# Nanobody mutations against a Post-SET domain-containing protein

Target, from an Actinomycetes bacterium: MTGRDEKPKPAERDLLSEVNAHVHAAARRFQGVEPEPDHWEFTCECGAPDCREAVSLTLAEYEAQRAAGQPVVAPGHRRHA

Starting nanobody (VHH): QVQLVESGGGLVQAEGSLRLSCLVSGDDFDGALLGWYRQAPGKQREFVARIIDDYNPSYADSVRGRFTISKDNSKKTLYLQMGSLQPEDTAVYYCRLRSNGDYWGQGTQVTVSS

The target's site comprised a helical face (Val19, His22, Val23, Ala26, Arg29, Phe30), a loop (Val33, Glu34, Glu36, Pro37, His39) and strand residues including Trp40 and Glu41. Numbering runs sequentially along each chain, without an antibody scheme, and mutations always belong to the binder. Every structure and binding outcome here was computed, not measured.

## CDR2 and the helical face

Arg50Val/Ile52Val/Tyr55Phe was tried in CDR2, and predicted binding dropped. Neither this mutant nor the starting nanobody docked convincingly, so contacts offered no explanation.

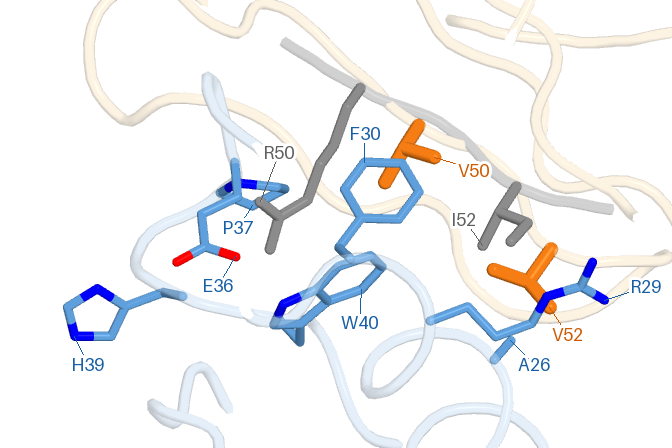
Arg50Val and Ile52Val near the target's Phe30, Glu36 and Trp40, with old side chains gray, new ones orange and target residues blue. In every panel, a dashed line is a polar contact in that particular model; only those that persist from model to model count as bonds in the text.

The Arg50Ile mutant was a weaker predicted binder than the parent sequence. It replaced a long, charged side chain with a branched hydrocarbon, and again no reliable pose emerged.

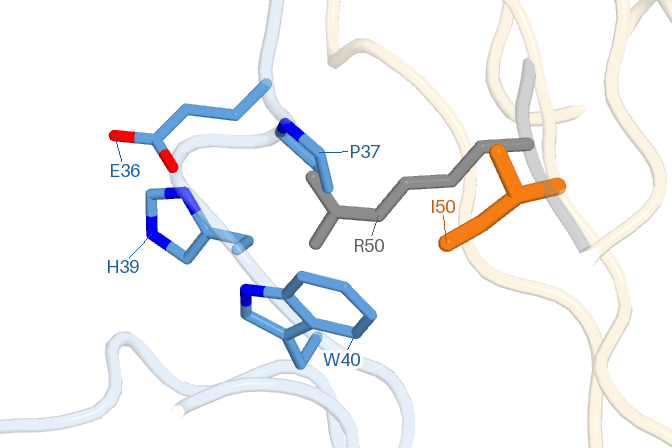
Arg50Ile with the target's Glu36, Pro37, His39 and Trp40.

There was reason to expect stronger binding from Ile52Val alone. A credible pose appeared, with Val52 against the target's Ala26, suggesting that one less carbon suited the space beside the helix. This became the parent sequence.

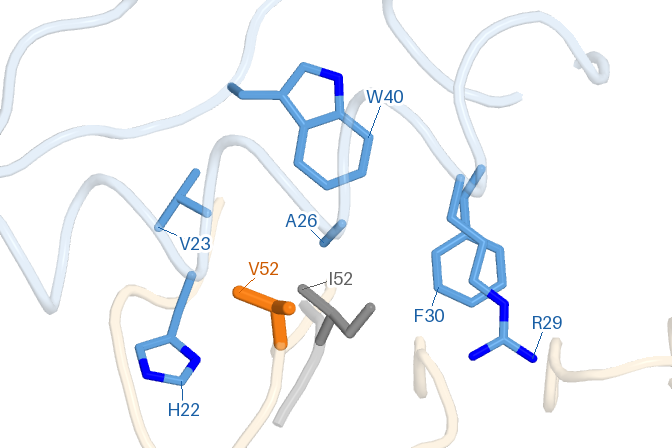
Ile52Val with the target's Ala26, Phe30 and Trp40.

## CDR2 and CDR3 at the acidic loop and strand

Arg50Gly/Arg96Lys/Ser99Leu sharply lowered modelled affinity, and the pose became uncertain. Arg50 had formed a salt bridge with the target's Glu36, hydrogen-bonded to its His39 backbone and lain against its Pro37 and Trp40, none of which a glycine side chain could supply. In CDR3, Arg96 had also paired with Glu36, while Ser99 only grazed the helix.

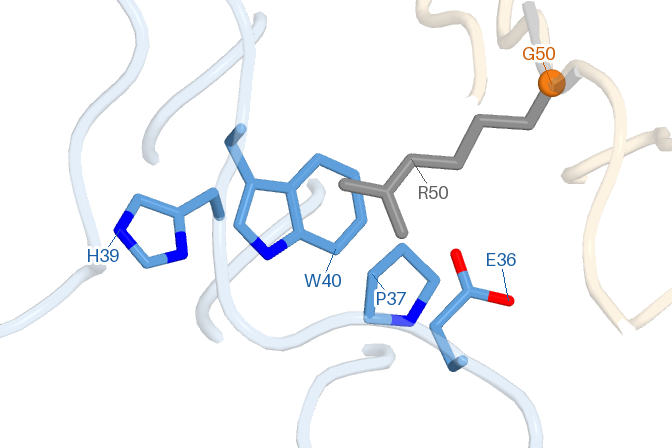
Arg50Gly, laid onto the earlier pose, with the target's Glu36, Pro37, His39 and Trp40.

When Asn56Thr was put into CDR2, predicted affinity fell. Threonine kept asparagine's hydrogen bond to the target's Thr43 and added packing on its Glu41, whose backbone gained a bond from binder Ser58. These contacts did not account for the decline.

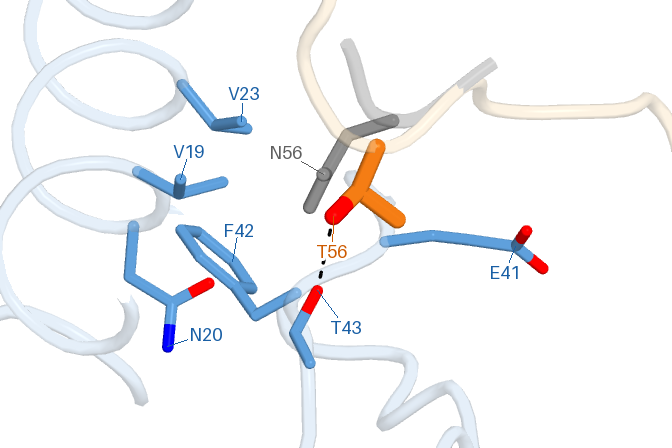
Asn56Thr with the target's Glu41, Phe42 and Thr43.

With Asp54Glu/Asn56Pro, computed binding dropped steeply, and no dependable pose remained. Asp54 had made no lasting contact. Proline could not reproduce Asn56's hydrogen bond to the target's Thr43, and its ring may have distorted CDR2.

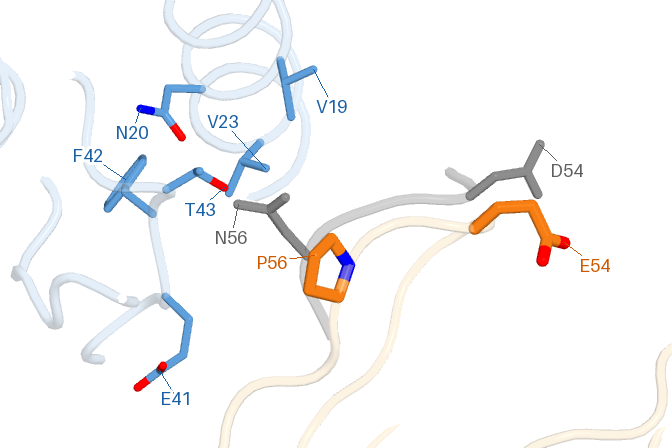
Asn56Pro and Asp54Glu near the target's Val23, Glu41 and Thr43.

The Arg96Ser mutant was predicted to bind far more weakly than the parent sequence. Short, neutral serine could not replace the salt bridge to the target's Glu36, which probably explained why docking became unreliable.

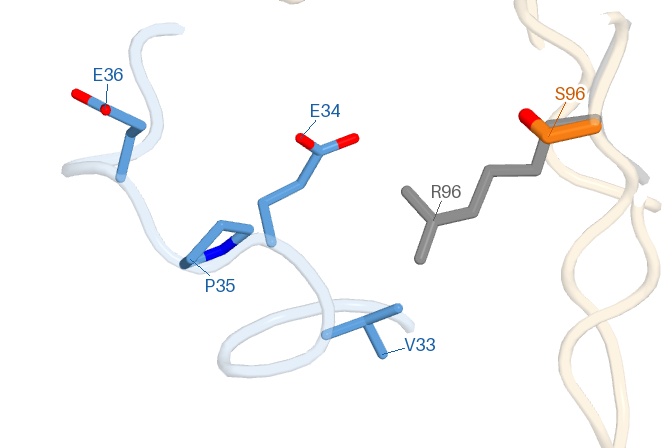
Arg96Ser with the target's Glu34, Pro35 and Glu36.

Ser58Ala/Arg96Ile was expected to make binding much weaker. Ser58 had only brushed the target's Trp40 and Glu41, so the likelier cause was again the missing charge opposite its Glu36. This mutant also lacked a clear pose.

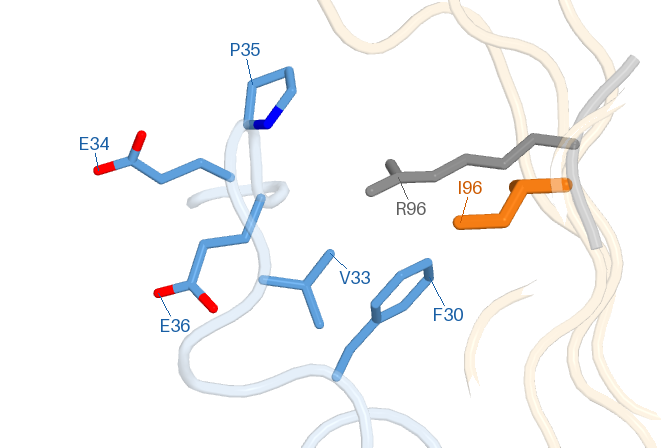
Arg96Ile with the target's Phe30, Glu34 and Glu36.

## CDR2 along the strand edge

Asp53Thr/Ser58Thr raised predicted affinity. Asp53 had lacked a stable partner, whereas Thr53 reached the target's Val19, and Thr58 settled against its Pro37. Threonine's methyl group plausibly suited both nonpolar neighbours, though neither mutation was tested alone. Binder Tyr37 and Phe47 gained packing on the target's Glu36, while a few contacts elsewhere lapsed. Both mutations entered the parent sequence.

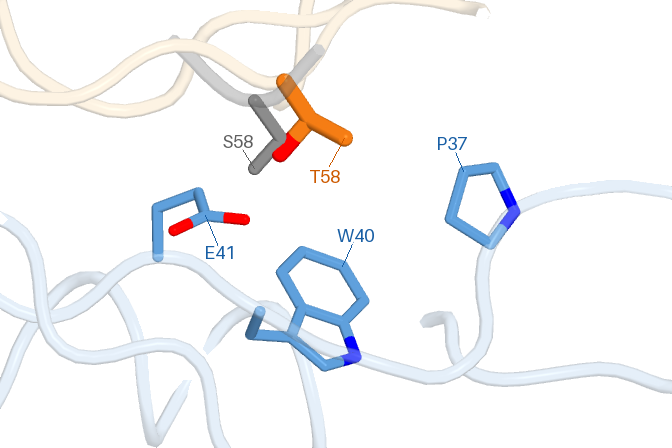
Ser58Thr with the target's Pro37, Trp40 and Glu41.

When Asn56Ala/Pro57Leu/Asp102Val went in, modelled affinity rose and the pose shifted. Position 56 exchanged its contacts with the target's Glu41 and Thr43 for packing on its Val23. Pro57 had scarcely met the target's Glu41, but Leu57 packed against it and formed a backbone-to-backbone hydrogen bond. Removing proline frees a backbone NH, which may have helped CDR2 pair with the strand. CDR3 position 102 made no stable contact before or after.

Binder Val52 now reached the target's Phe30 and Leu33 its Glu34, while binder Tyr37 let go of Glu36. The three mutations were carried forward together, their individual contributions unresolved.

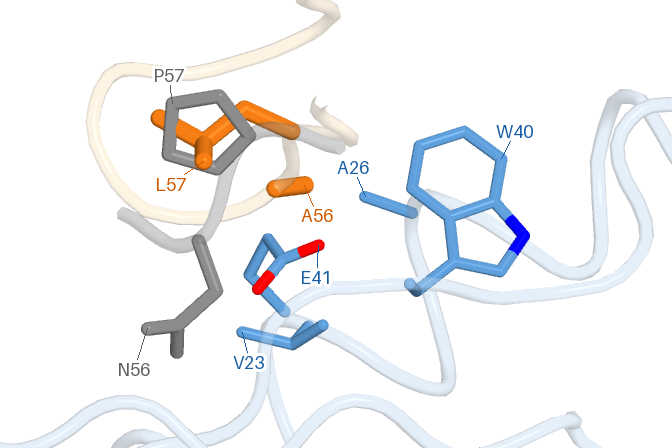
Asn56Ala and Pro57Leu, the old binder laid onto the new pose, with the target's Val23, Trp40 and Glu41.

Arg50Ile/Thr58Ser was tried next, and predicted binding dropped heavily. Ile50 still lay against the target's Pro37 and Trp40 but lost arginine's hydrogen bonds to the Pro37 and His39 backbone, suggesting that packing alone was insufficient. Ser58 kept its bond to the target's His39 backbone but no longer touched Pro37. Binder Tyr59 also lost its backbone hydrogen bonds.

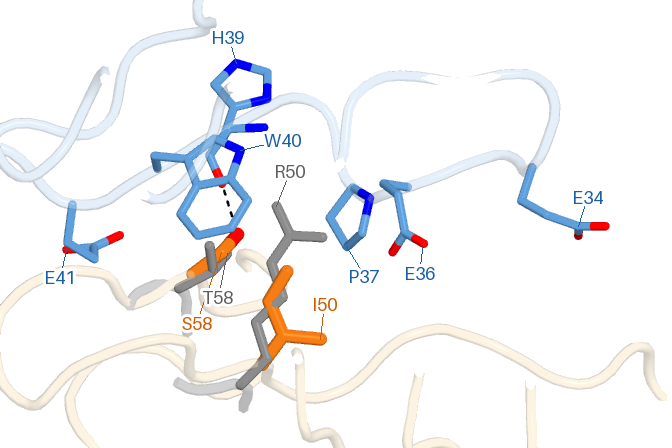
Arg50Ile and Thr58Ser with the target's Pro37, His39 and Trp40.

The Thr58Asn/Tyr59Lys mutant was a much weaker binder than the parent sequence in the model. Asn58 retained the bond to the target's His39 backbone but traded packing on Pro37 for Trp40. Tyr59 had bonded through its backbone to the target's His39 and Glu41 and rested on the latter. Lys59 hardly reached Glu41 despite its complementary charge. Framework Arg64 lost its bond to His39 too, so this edge appeared to have loosened.

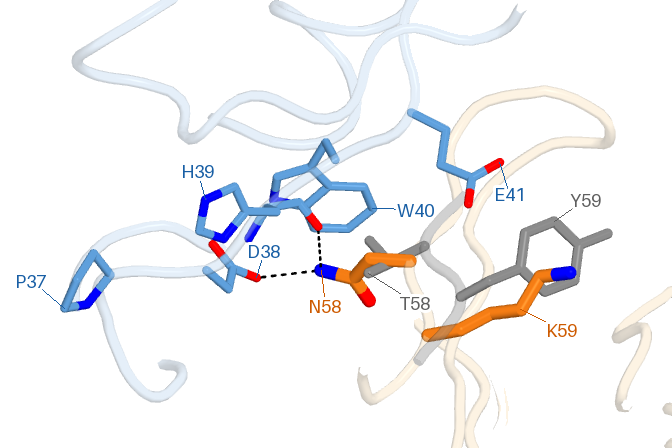
Thr58Asn and Tyr59Lys with the target's Pro37, His39 and Glu41.

## CDR1 and CDR2 between helix and strand

Leu33Met/Tyr55Phe was expected to leave binding about the same. In CDR1, Met33 kept leucine's contacts with the target's Phe30 and Glu34 and added Trp40. Phe55 covered the target's Val19 as tyrosine had, suggesting that the hydroxyl was dispensable. The parent sequence was retained.

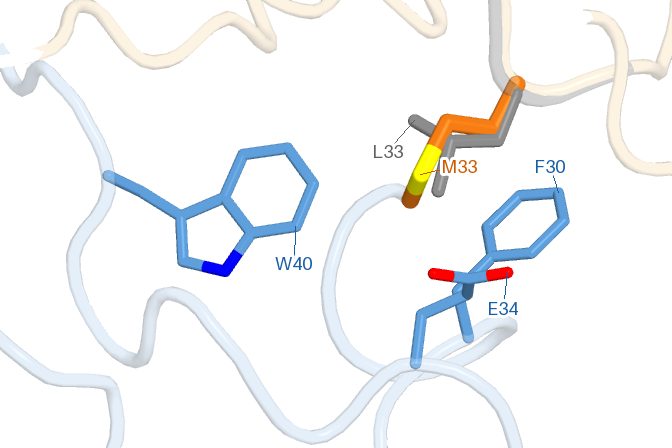
Leu33Met with the target's Phe30, Glu34 and Trp40.

Val52Leu/Asp54Glu/Thr58Ser lowered computed affinity. Valine had packed on the target's Phe30 and Trp40, while the larger leucine touched Ala26 and Phe30, perhaps fitting less well. Position 54 still had no regular partner. Ser58 and Arg50 both lost contact with the target's Pro37, so leucine could not be singled out.

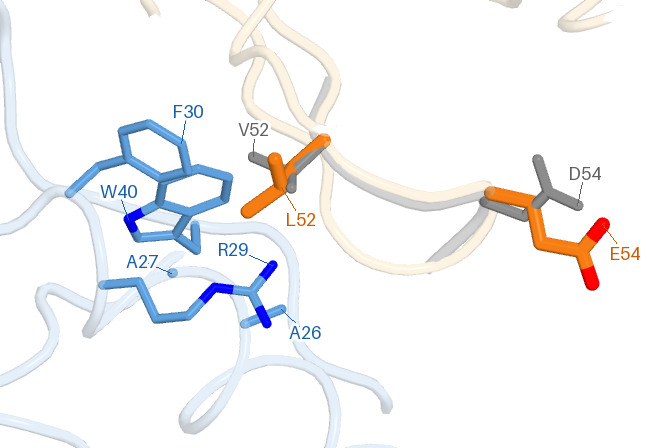
Val52Leu and Asp54Glu near the target's Ala26, Phe30 and Trp40.

When Thr53Ser/Leu57Thr/Thr58Ser was introduced, predicted affinity roughly held. Position 53 only skimmed the helix either way. Thr57 lost leucine's packing on the target's Glu41 but kept the backbone bond, and Ser58 kept its bond to His39. Contacts with the target's Pro37 disappeared, possibly offset by binder Tyr37 and Phe47 engaging its Glu36. The parent sequence stayed.

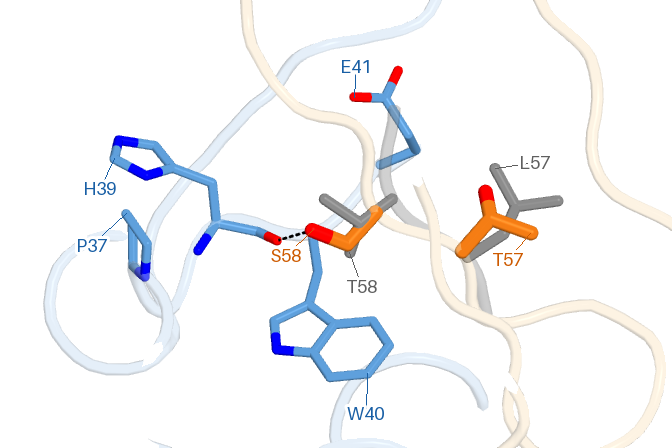
Thr58Ser and Leu57Thr with the target's Pro37, His39, Trp40 and Glu41.

## Around Glu34 and the neighbouring surfaces

With Arg96Leu, modelled binding dropped sharply. In the current pose Arg96 formed a salt bridge with the target's Glu34, whereas leucine found no lasting partner. Other contacts rearranged, including some gains on the helix, but these apparently could not replace the charge pair.

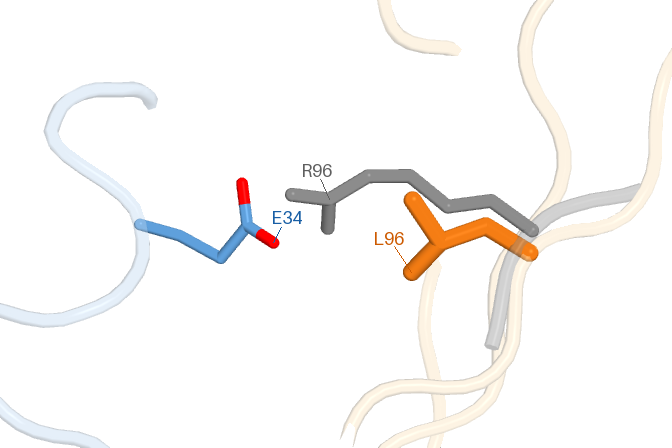
Arg96Leu with the target's Glu34.

The Arg50Glu/Arg96Leu mutant was a far weaker predicted binder than the parent sequence and had no trustworthy pose. Besides removing the salt bridge to the target's Glu34, it put a negative charge near an acidic loop. Glutamate also could not donate Arg50's hydrogen bonds to the target's Pro37 and His39 backbone.

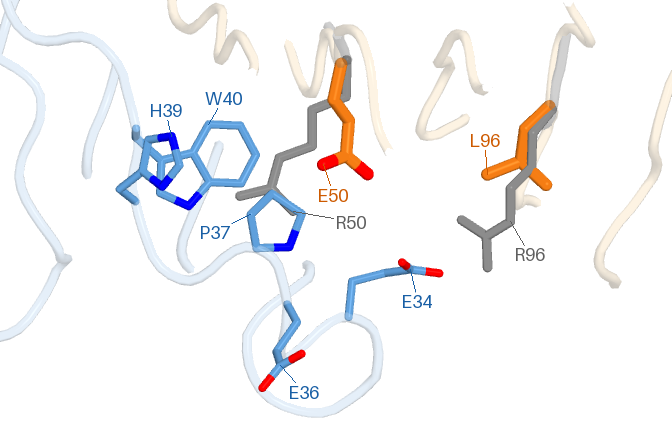
Arg50Glu and Arg96Leu, laid onto the earlier pose, with the target's Glu34, Glu36, Pro37 and His39.

There was reason to expect much weaker binding from Leu33Tyr/Val52Asp/Tyr59His, which also failed to dock clearly. Aspartate put a charge where valine had met the target's Phe30 and Trp40, tyrosine added bulk beside its Phe30 and Glu34, and histidine replaced the ring resting on its Glu41. Any of these might have contributed.

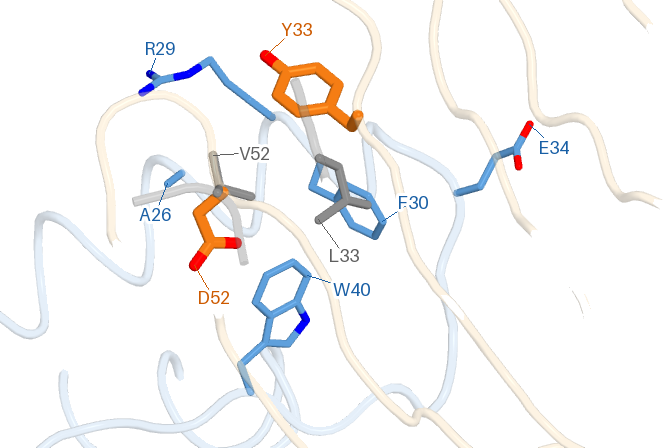
Leu33Tyr and Val52Asp near the target's Phe30, Glu34 and Trp40.

Leu57Arg/Thr58Ser/Arg96Asn greatly lowered predicted affinity. Arg57 kept the backbone bond to the target's Glu41 but lost leucine's packing and formed no salt bridge. Ser58 still bonded to the target's His39, although binder Arg50 no longer did. Asn96 made only glancing contact with the target's Glu34, consistent with the cost of other neutral replacements there.

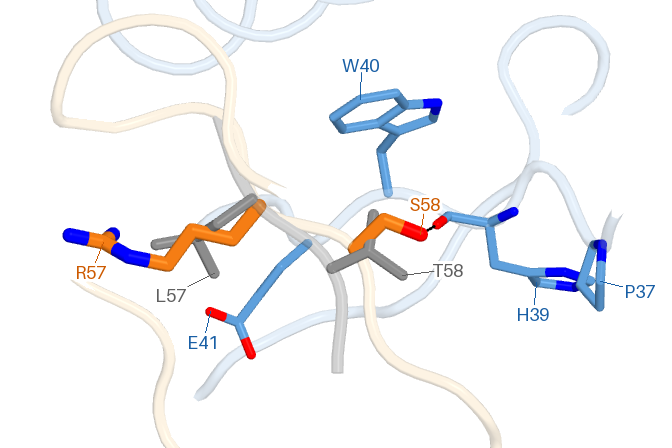
Thr58Ser and Leu57Arg with the target's Pro37, His39, Trp40 and Glu41.

## What the target wanted

The best design carried Ile52Val/Asp53Thr/Asn56Ala/Pro57Leu/Ser58Thr/Asp102Val. It was predicted to bind far better than the starting nanobody, with moderate confidence in its interface.

Final sequence: QVQLVESGGGLVQAEGSLRLSCLVSGDDFDGALLGWYRQAPGKQREFVARIVTDYALTYADSVRGRFTISKDNSKKTLYLQMGSLQPEDTAVYYCRLRSNGVYWGQGTQVTVSS

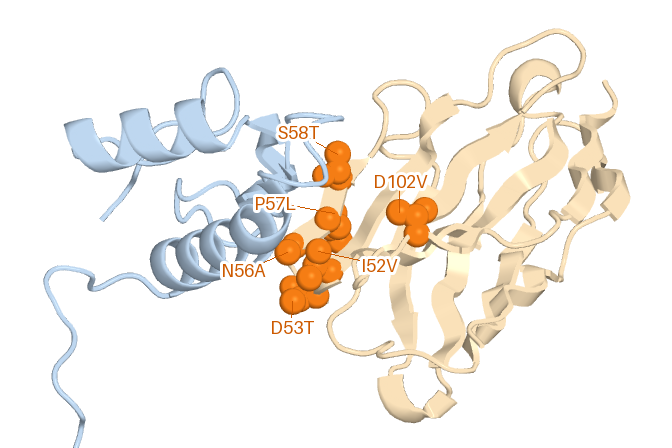
The whole final complex, with the target pale blue, the binder pale orange and side chains differing from the start as orange spheres.

At the target's loop, the predictions favored arginines. Binder Arg96 and Arg98 formed salt bridges with Glu34, and Arg50 hydrogen-bonded to the Pro37 and His39 backbone. Every mutant that replaced Arg50 or Arg96 fared worse, although lysine at 96 was never tested alone.

Along the strand, they favored backbone hydrogen bonding from binder Leu57 and Tyr59, supported by Thr58 at the target's Pro37 and His39 and by Arg64 pairing with its Glu41. Threonine at 57 and serine at 58 were tolerated in one combination.

On the helical face, they favored nonpolar side chains: compact Val52 against the target's Phe30 and Trp40, Ala56 against its Val23, tyrosine or phenylalanine at 55 against its Val19, and leucine or methionine at 33 against its Phe30. Above all, they argued against losing Arg50 or Arg96. On the less certain evidence of combined mutations, they also argued against bulk or charge at 52, proline at 56 or 57, and replacing Tyr59.